Target, a heme-binding protein: MTFKYLVASLAIGLSTSAFASPDLPRHADLDLKTARLLADSALSNCSGTVSVLDRGGNLLVTLRGDGIGPHNTAASQRKAYTALSTKTPTRLFAERARSNPETVNLNTLDELLLLGGGIPLFAGTELVGAMGVAGSGGGEQDESCATKAAEKAGLTLTRSQ

Starting design, an 88-residue minibinder: SSRAEQYARILQLLKQLSQLQKQNLGDPDVQGVIAELMEILYWMSGAPPEEVKARVDKMLKKIDKKLKNNPEMRDILKEVARQIRATA

Co-folded model of the target and the binder:
């Protein structure tokens, strides 16, 4: 006579009163394929060094034009980072910052460069990354090189409505 | 006299301009002049020397005009501009 004790395992409902996972925002992010297109497009029509960042500020690509001084590599990255951080073209941001005591202090941060040539990259309403160009002829020319590359890739410098 | 020596002088001048920028945060004209001089240094290694010298000569006139009421910074930044010209 074999006693089968079915011990009903009380499924102690998970007593982890862990809070429900928050409903976190989701964001589009720039990929390497698009970053390569941006960098190649910028250098097809301009001299200089170009750097492209994703939304998180991660470097996706840097390309240096032949004969461009190596100091422009870091400059292009800092311009891109400035544009990403401010969501603003760096030439416009730099002009605004010079006449505002609270923002002019950003010139003390080594990771930023308040010179023209950095642009934010928007896909519709979403910031997806940034790019910077340095060494192509000054801040206006550097910005033009970046802007034309963004346009060829179907990206914009401002959030669409 | 080499590209390495030019690069070292470019970095030295950028460092000097960065320090002057930090020391003059309250003067938008000084900030603007420093930014334009930095742009020449970033452009210089890819540019014909005669075009660099011409842009510096234009900057020397702009420095006189914009900083006429700040002779200490005017004279300092004109000397930096002359050093940029000599580096070209």
């Amino acid at each position: 006579m074999t006693f089968k004790y079915l011990v009903a395992s009380l499924a102690i409902g998970l007593s982890t009163s862990a809070f429900a996972s928050p409903d976190l925002p989701r964001h589009a992010d720039l990929d390497l394929k698009t970053a390569r297109l941006l960098a190649d497009s910028a250098l097809s029509n301009c001299s200089g060094t170009v750097s492209v960042l994703d939304r998180g500020g991660n470097l996706l690509v840097t390309l240096r034009g032949d004969g461009i001084g190596p100091h422009n590599t870091a400059a292009s990255q800092r311009k891109a980072y400035t544009a990403l951080s401010t969501k603003t073209p760096t030439r416009l941001f730099a002009e605004r910052a010079r006449s505002n005591p609270e923002t002019v202090n950003l010139n003390t941060l080594d990771e930023l460069l308040l010179l023209g040539g950095g642009i934010p990259l928007f896909a519709g309403t979403e910031l997806v990354g940034a790019m910077g160009v340095a060494g192509s002829g000054g801040g206006e020319q550097d910005e033009s090189c970046a802007t034309k590359a963004a346009e060829k890739a179907g990206l914009t410098l401002t959030r669409s409505q | 006299s080499s590209r390495a020596e030019q690069y070292a002088r470019i970095l030295q001048l950028l460092k000097q301009l960065s320090q002057l920028q930090k020391q003059n945060l309250g003067d938008p004209d000084v900030q603007g002049v420093i930014a334009e001089l930095m742009e020449i240094l970033y452009w210089m290694s890819g540019a014909p020397p005669e075009e660099v010298k011409a842009r510096v000569d234009k900057m020397l006139k702009k420095i006189d005009k914009k900083l006429k009421n700040n002779p200490e910074m005017r004279d300092i930044l004109k000397e930096v501009a002359r050093q940029i010209r000599a580096t070209a």

The starting design meets the target mainly through its first two helices. Binder Tyr42 lies against target His71, Asn72, Ala75, Leu113 and Leu115, while binder residues from Gln21 to Gln31 cover a helical patch comprising target Arg98, Val104, Asn105, Asn107 and Thr108. Target loops offer backbone hydrogen bonds at Gly69 and Gly137. All structures and binding effects described here are computed, not measured. Each variant is built on, and compared with, the best design so far, called the template.

## Variant 1

Gly32→Glu is predicted to be helpful. The glycine, in helix 2, only grazes target Arg98, whereas glutamate rests against it. An acidic side chain plausibly suits this positive neighbor, although no salt bridge is modelled, and replacing glycine may also steady the helix. Glu32 enters the template.

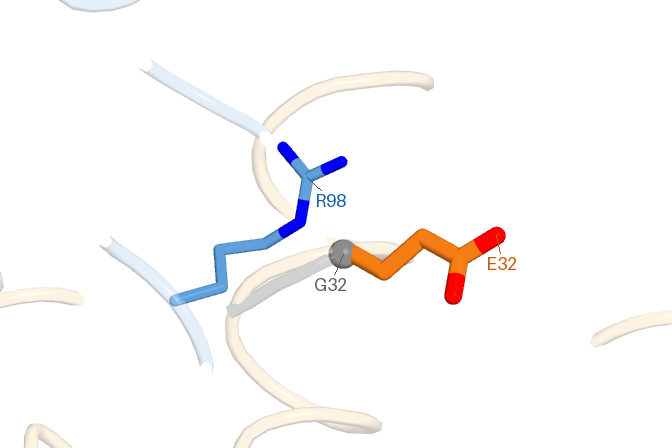
Gly32→Glu beside target Arg98, with the old residue in gray, the new side chain in orange and the target in blue. Dashes in these pictures mark polar contacts in a single prediction; some don't hold up in repeat predictions, and the text doesn't count them.

## Variant 2

Leu11→Ala, Glu39→Asp and Met44→Ile together give a better predicted binder. In helix 2, Glu39 lay against target Leu115; the shorter aspartate instead meets target Gly138 and hydrogen-bonds to the Gly139 backbone, while binder Met38 takes up contact with Leu115. These gains may outweigh the nearby like charge of target Asp142. Ala11 gives up a marginal contact with target His71, and position 44 has no consistent partner before or after. All three mutations are kept, their individual effects unresolved.

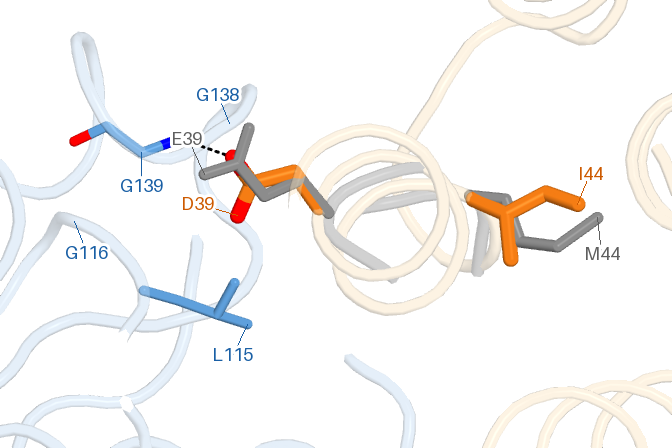
Glu39→Asp and Met44→Ile, with target Leu115, Gly138 and Gly139.

## Variant 3

With Gln21→Asn, predicted affinity falls sharply. Gln21, in helix 1, touches and hydrogen-bonds to target Asn107, and the variant cannot be placed reliably on the target. Asparagine has the same amide on a chain one carbon shorter, which suggests that reach matters here. The template keeps glutamine.

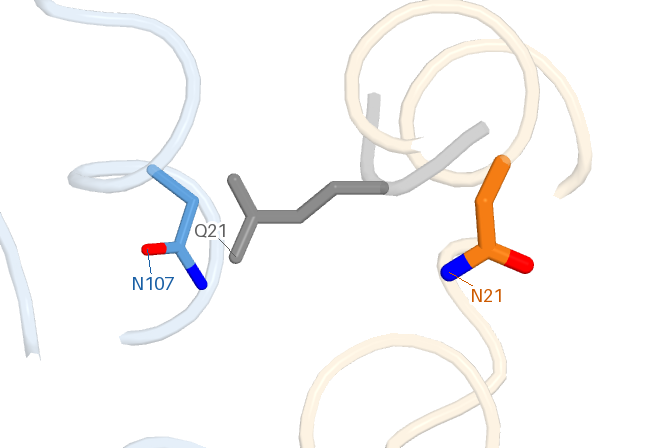
Gln21→Asn near target Asn107, with the variant overlaid on the template's pose.

## Variant 4

The combination of Gln21→His, Glu32→Asp, Tyr42→Leu and Gly46→Trp is strongly disfavored by the calculation. His21 touches target Asn107 and Leu114 but lacks the hydrogen bond, Asp32 scarcely reaches target Arg98, and Leu42, in helix 2, loses target Leu113 and Leu115. Binder Lys22 also loses its salt bridge to target Asp110. Trp46 adds contacts, including a hydrogen bond to the backbone of target Gly135, that apparently cannot compensate. None is retained.

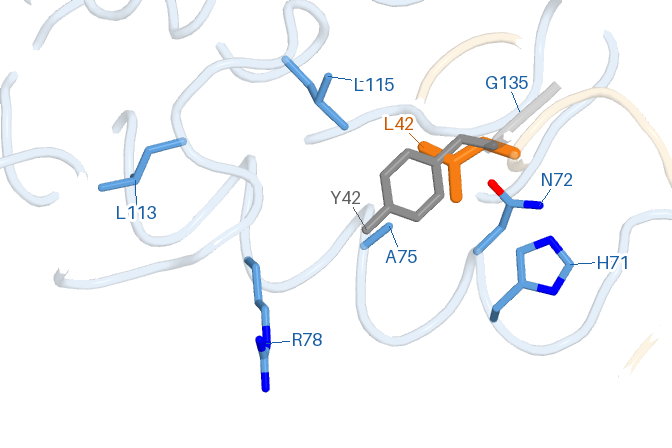
Tyr42→Leu among target His71, Asn72, Ala75, Leu113 and Leu115.

## Variant 5

Arg3→His, Pro28→Ile, Ala35→Leu and Tyr42→Ile are expected to hurt considerably as a set. No dependable binding geometry emerges. In the template, Pro28 rests on target Arg98 and Tyr42 spans a broad patch that a branched isoleucine might cover poorly, but the cause is not isolated. The template stands.

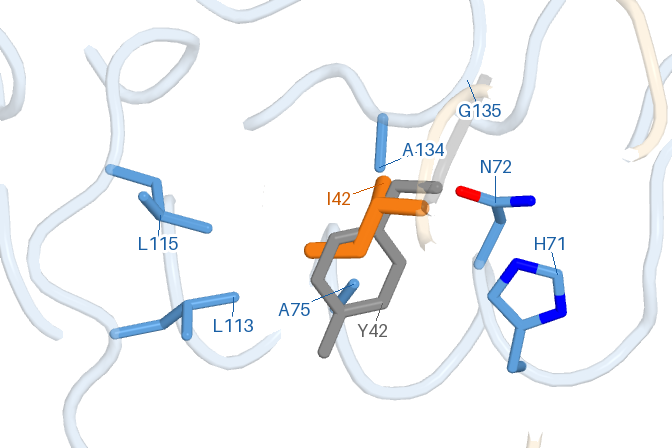
Tyr42→Ile with target His71, Asn72, Ala75, Leu113 and Leu115.

## Variant 6

Leu14→Asn, Tyr42→His and Gly46→Gln make a far poorer predicted binder, whose placement is uncertain. Leu14, in helix 1, and Tyr42 both lie against target His71 in the template, so smaller, more polar replacements may strip away useful nonpolar packing. The variant is dropped.

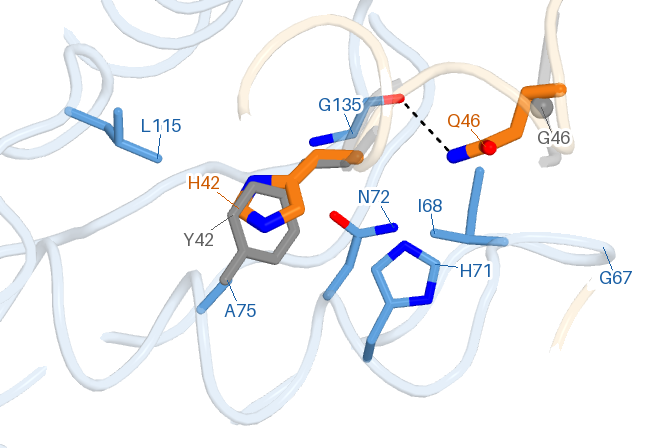
Tyr42→His and Gly46→Gln, with target Gly67, Ile68, His71 and Asn72.

## Variant 7

Jointly, Ala4→Ser, Leu25→Lys, Glu32→Lys and Tyr42→Phe are predicted to be very harmful. Phe42 preserves the tyrosine's contacts, and position 4 stays off the interface. Lys25, in a loop, loses target Val104, while Lys32 sets a positive charge against target Arg98. The hydrogen bond to target Asn107 from Gln21 and the salt bridge to target Asp110 also vanish. Disruption of this patch is a reasonable explanation, though a role for the tyrosine hydroxyl is not excluded. Nothing is carried forward.

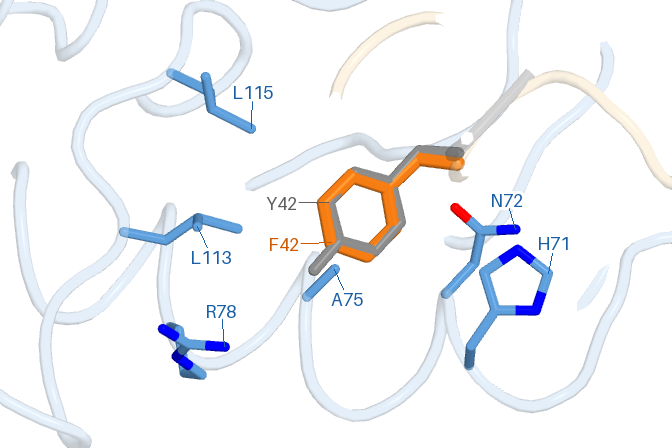
Tyr42→Phe among target His71, Asn72, Ala75, Leu113 and Leu115.

## Variant 8

When Ser18→Lys, Glu32→Lys, Ser45→Thr and Pro48→Asp are combined, predicted affinity falls steeply. Thr45 keeps the hydrogen bond to the backbone of target Gly69, Lys18 merely brushes the target, and Asp48 has no lasting contact. Lys32 again faces target Arg98, making repulsion a possible cause. Binder Gln21 and Lys22 again lose their polar bonds, and Met38 leaves target Leu115. The template is unchanged.

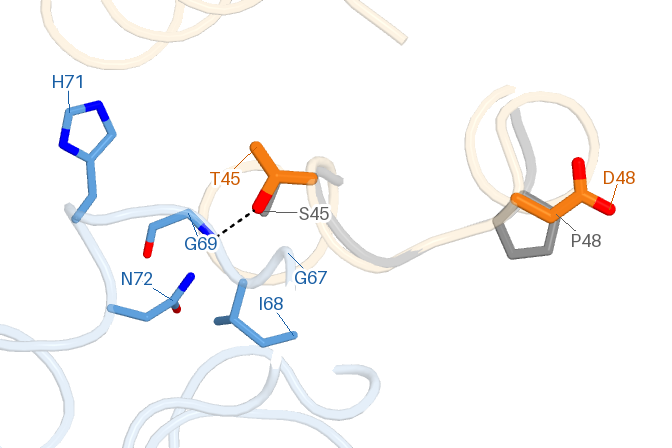
Ser45→Thr and Pro48→Asp, with target Gly67, Ile68 and Gly69.

## Variant 9

Glu32→Ser, Tyr42→Ile, Trp43→Leu and Gly46→Tyr are heavily disfavored by the calculation and are discarded. The complex is too uncertain for new contacts to be read. Shrinking three interface side chains, including Trp43 against target Gly137, may remove too much packing.

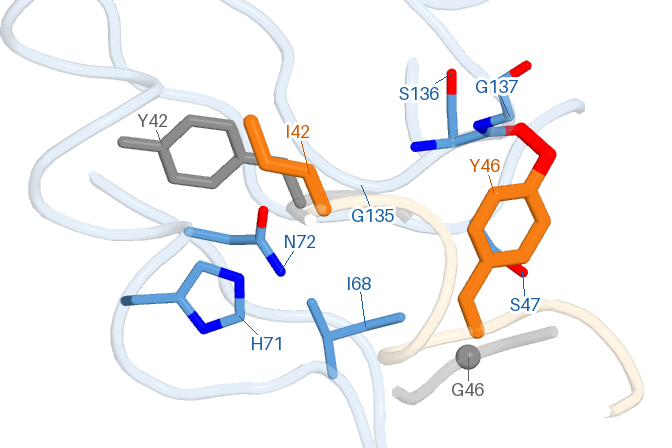
Tyr42→Ile and Gly46→Tyr near target Ile68, His71, Asn72 and Ser136.

## Variant 10

Tyr7→Leu, Leu14→Phe and Leu41→Tyr yield a much poorer predicted binder. In the template, Tyr7 of helix 1 covers target Gly69 and Pro70, and both leucines border target His71. Losing one ring while crowding the histidine with two others could be responsible, but no trustworthy model is available to check this. The template stays.

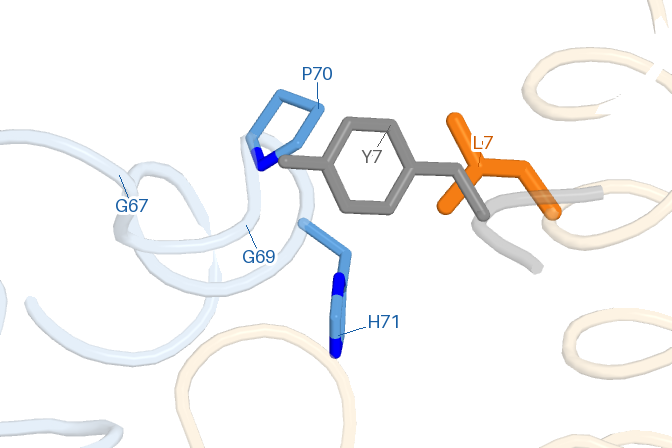
Tyr7→Leu beside target Gly69, Pro70 and His71.

## Variant 11

With Gln6→Arg, Leu17→Ala, Ser18→Arg and Ala35→Glu, predicted affinity rises. Ser18, in helix 1, had no stable partner, whereas the long arginine hydrogen-bonds to the backbone of target Asn107, Leu109 and Leu112, despite the like charge of target Arg78 nearby. In helix 2, Glu35 turns faint contacts with target Arg98 and Leu115 into close ones and forms a salt bridge with Arg98. Positions 6 and 17 do not engage the target, and binder Gln31 loses its hydrogen bond to target Asn107. The credit cannot be divided from this variant alone, and all four mutations join the template.

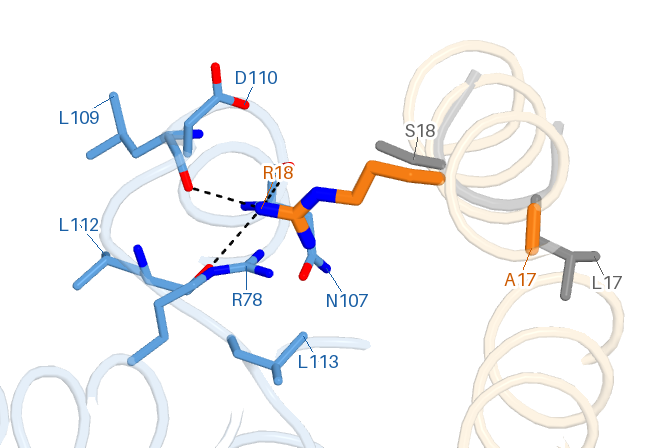
Ser18→Arg and Leu17→Ala, with target Arg78, Asn107, Leu109 and Leu112.

## Variant 12

Lys22→His, Glu35→Ser and Asp39→Gln are together expected to hurt badly. They replace the salt-bridge partners of target Asp110 and Arg98 and the hydrogen-bond partner of target Gly139. Disturbing these links at once may be why no reliable orientation is found. The set is not adopted.

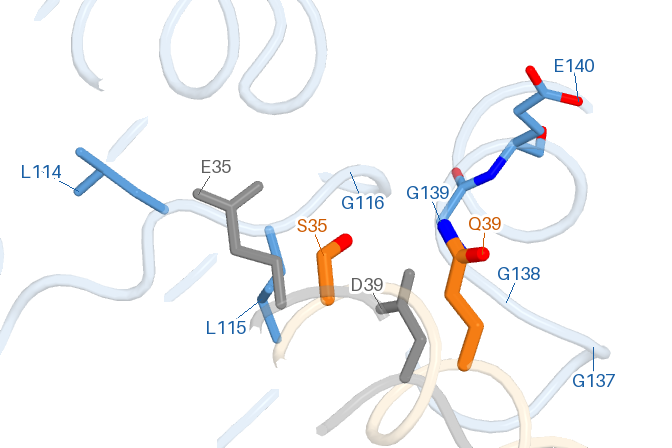
Glu35→Ser and Asp39→Gln overlaid on the template's pose, with target Leu115, Gly138 and Gly139.

## Variant 13

On its own, Glu35→Lys is predicted to be severely harmful. Lysine still touches target Leu115 but loses both the packing and the salt bridge with target Arg98, and binder Asp39 loses its hydrogen bond to target Gly139. Since earlier templates accommodated alanine here, introducing a positive charge near the arginine probably matters more than removing the negative one. Glu35 remains.

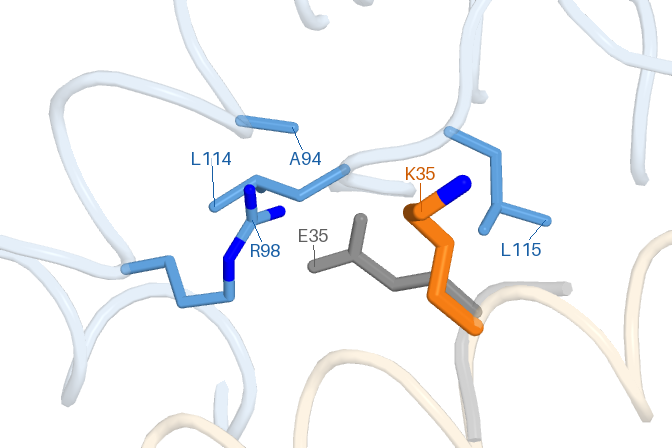
Glu35→Lys with target Ala94, Arg98, Leu114 and Leu115.

## Variant 14

Tyr7→His, Pro28→Tyr and Tyr42→Ser produce a far poorer predicted binder with no well-defined docking position. Serine is too small to span the surface from target His71 to Leu115 as Tyr42 does, although changes against target Pro70 and Arg98 may contribute as well. The template is retained.

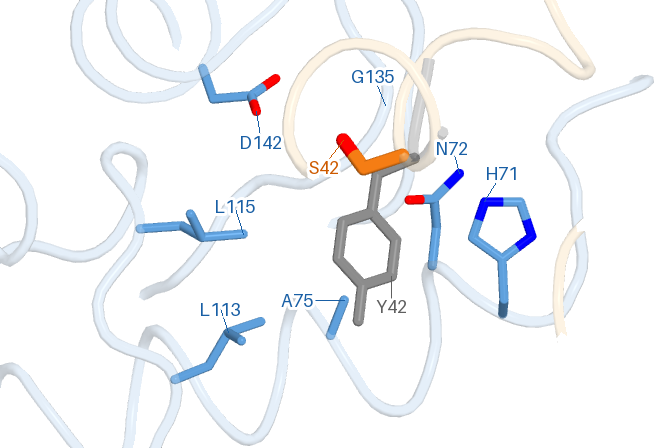
Tyr42→Ser among target His71, Asn72, Ala75, Leu113 and Leu115.

## Variant 15

Gln19→Glu, Glu35→Ala and Glu36→Asp are predicted to be harmless overall, with no clear gain. Positions 19 and 36 lack persistent target contacts. Ala35 gives up the salt bridge and only skims target Arg98 and Leu115, while binder Gln31 regains its hydrogen bond to target Asn107. The salt bridge thus appears dispensable, perhaps because the restored bond offsets it. The template is not replaced.

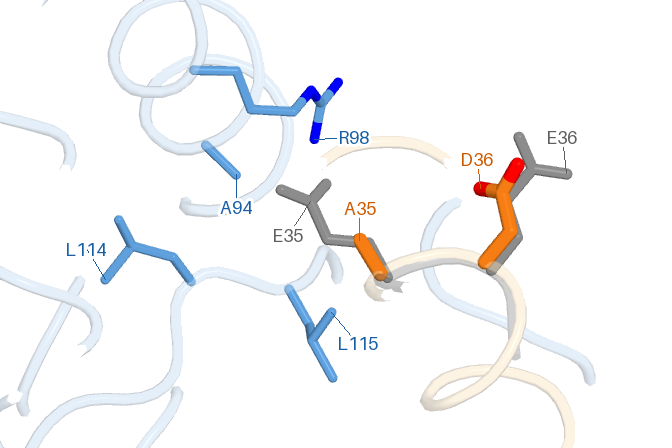
Glu35→Ala and Glu36→Asp, with target Arg98 and Leu115.

## Variant 16

Asp39→Asn leaves predicted affinity about the same. The similarly sized amide stays against target Gly138 but loses the hydrogen bond to the backbone of target Gly139, suggesting that neither that bond nor the charge is essential. The template keeps aspartate.

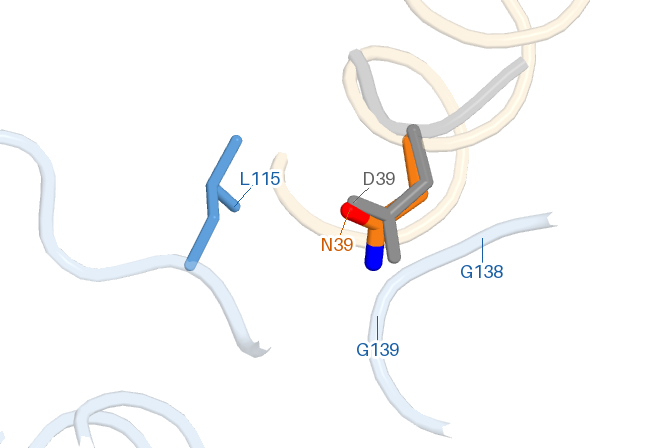
Asp39→Asn beside target Leu115, Gly138 and Gly139.

## Variant 17

Ile10→Arg, Arg18→Ser, Tyr42→Arg and Arg55→Gly are strongly disfavored by the calculation and are not kept. Charged side chains replace two residues packed against target His71. The arginines that bond to target backbone are also removed, including Arg55 of helix 3 at target Gly137. Either change could matter, but the variant's placement is too doubtful to tell.

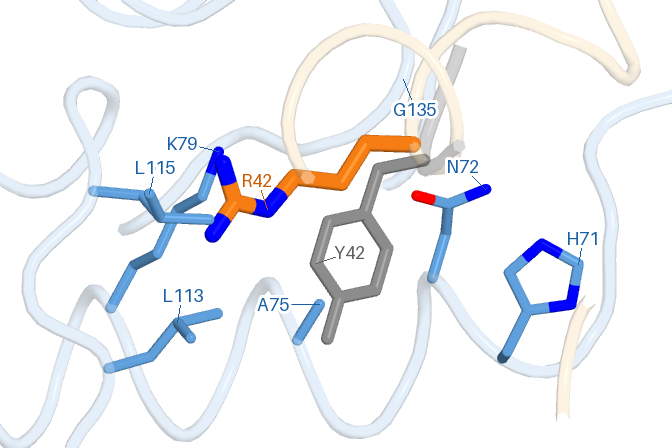
Tyr42→Arg overlaid on the template's pose, with target His71, Ala75, Lys79 and Leu115.

## Final design

The best design is variant 11, a far better predicted binder than the start, with a confidently modelled interface. It carries Gln6→Arg, Leu11→Ala, Leu17→Ala, Ser18→Arg, Gly32→Glu, Ala35→Glu, Glu39→Asp and Met44→Ile.

Final sequence: SSRAERYARIAQLLKQARQLQKQNLGDPDVQEVIEELMDILYWISGAPPEEVKARVDKMLKKIDKKLKNNPEMRDILKEVARQIRATA

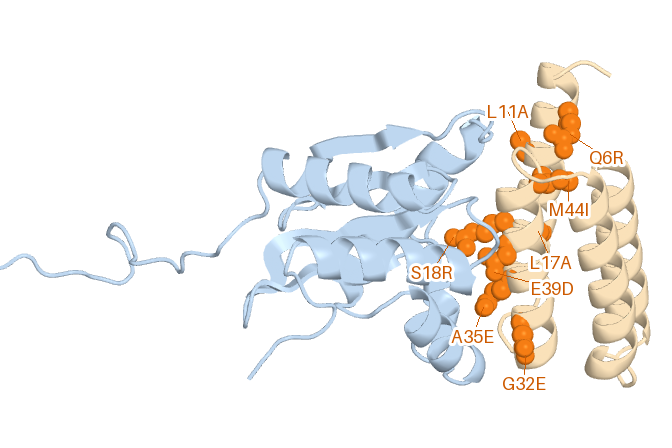
The final complex, with the target in pale blue, the binder in pale orange and side chains that differ from the start as orange spheres.

The predictions favor aromatic and nonpolar cover around target Pro70, His71, Leu113 and Leu115, supplied by binder Tyr7, Ile10, Leu14, Met38 and Tyr42. Every variant replacing Tyr42 is strongly disfavored, although each also carries other mutations. Around target Asn107 and Asp110, they favor long polar side chains: Arg18 for backbone hydrogen bonds, Lys22 for a salt bridge and, on the most direct evidence, Gln21. Binder Leu25, Trp43, Ser45 and Arg55 add contacts whose individual worth is untested.

Facing target Arg98, glutamate is preferred over glycine at binder position 32, while position 35 accepts glutamate or, apparently, alanine. Position 39 takes aspartate or asparagine. The calculations argue against shortening Gln21, against stripping the packing around target His71, and against placing lysine near target Arg98, most clearly at binder position 35.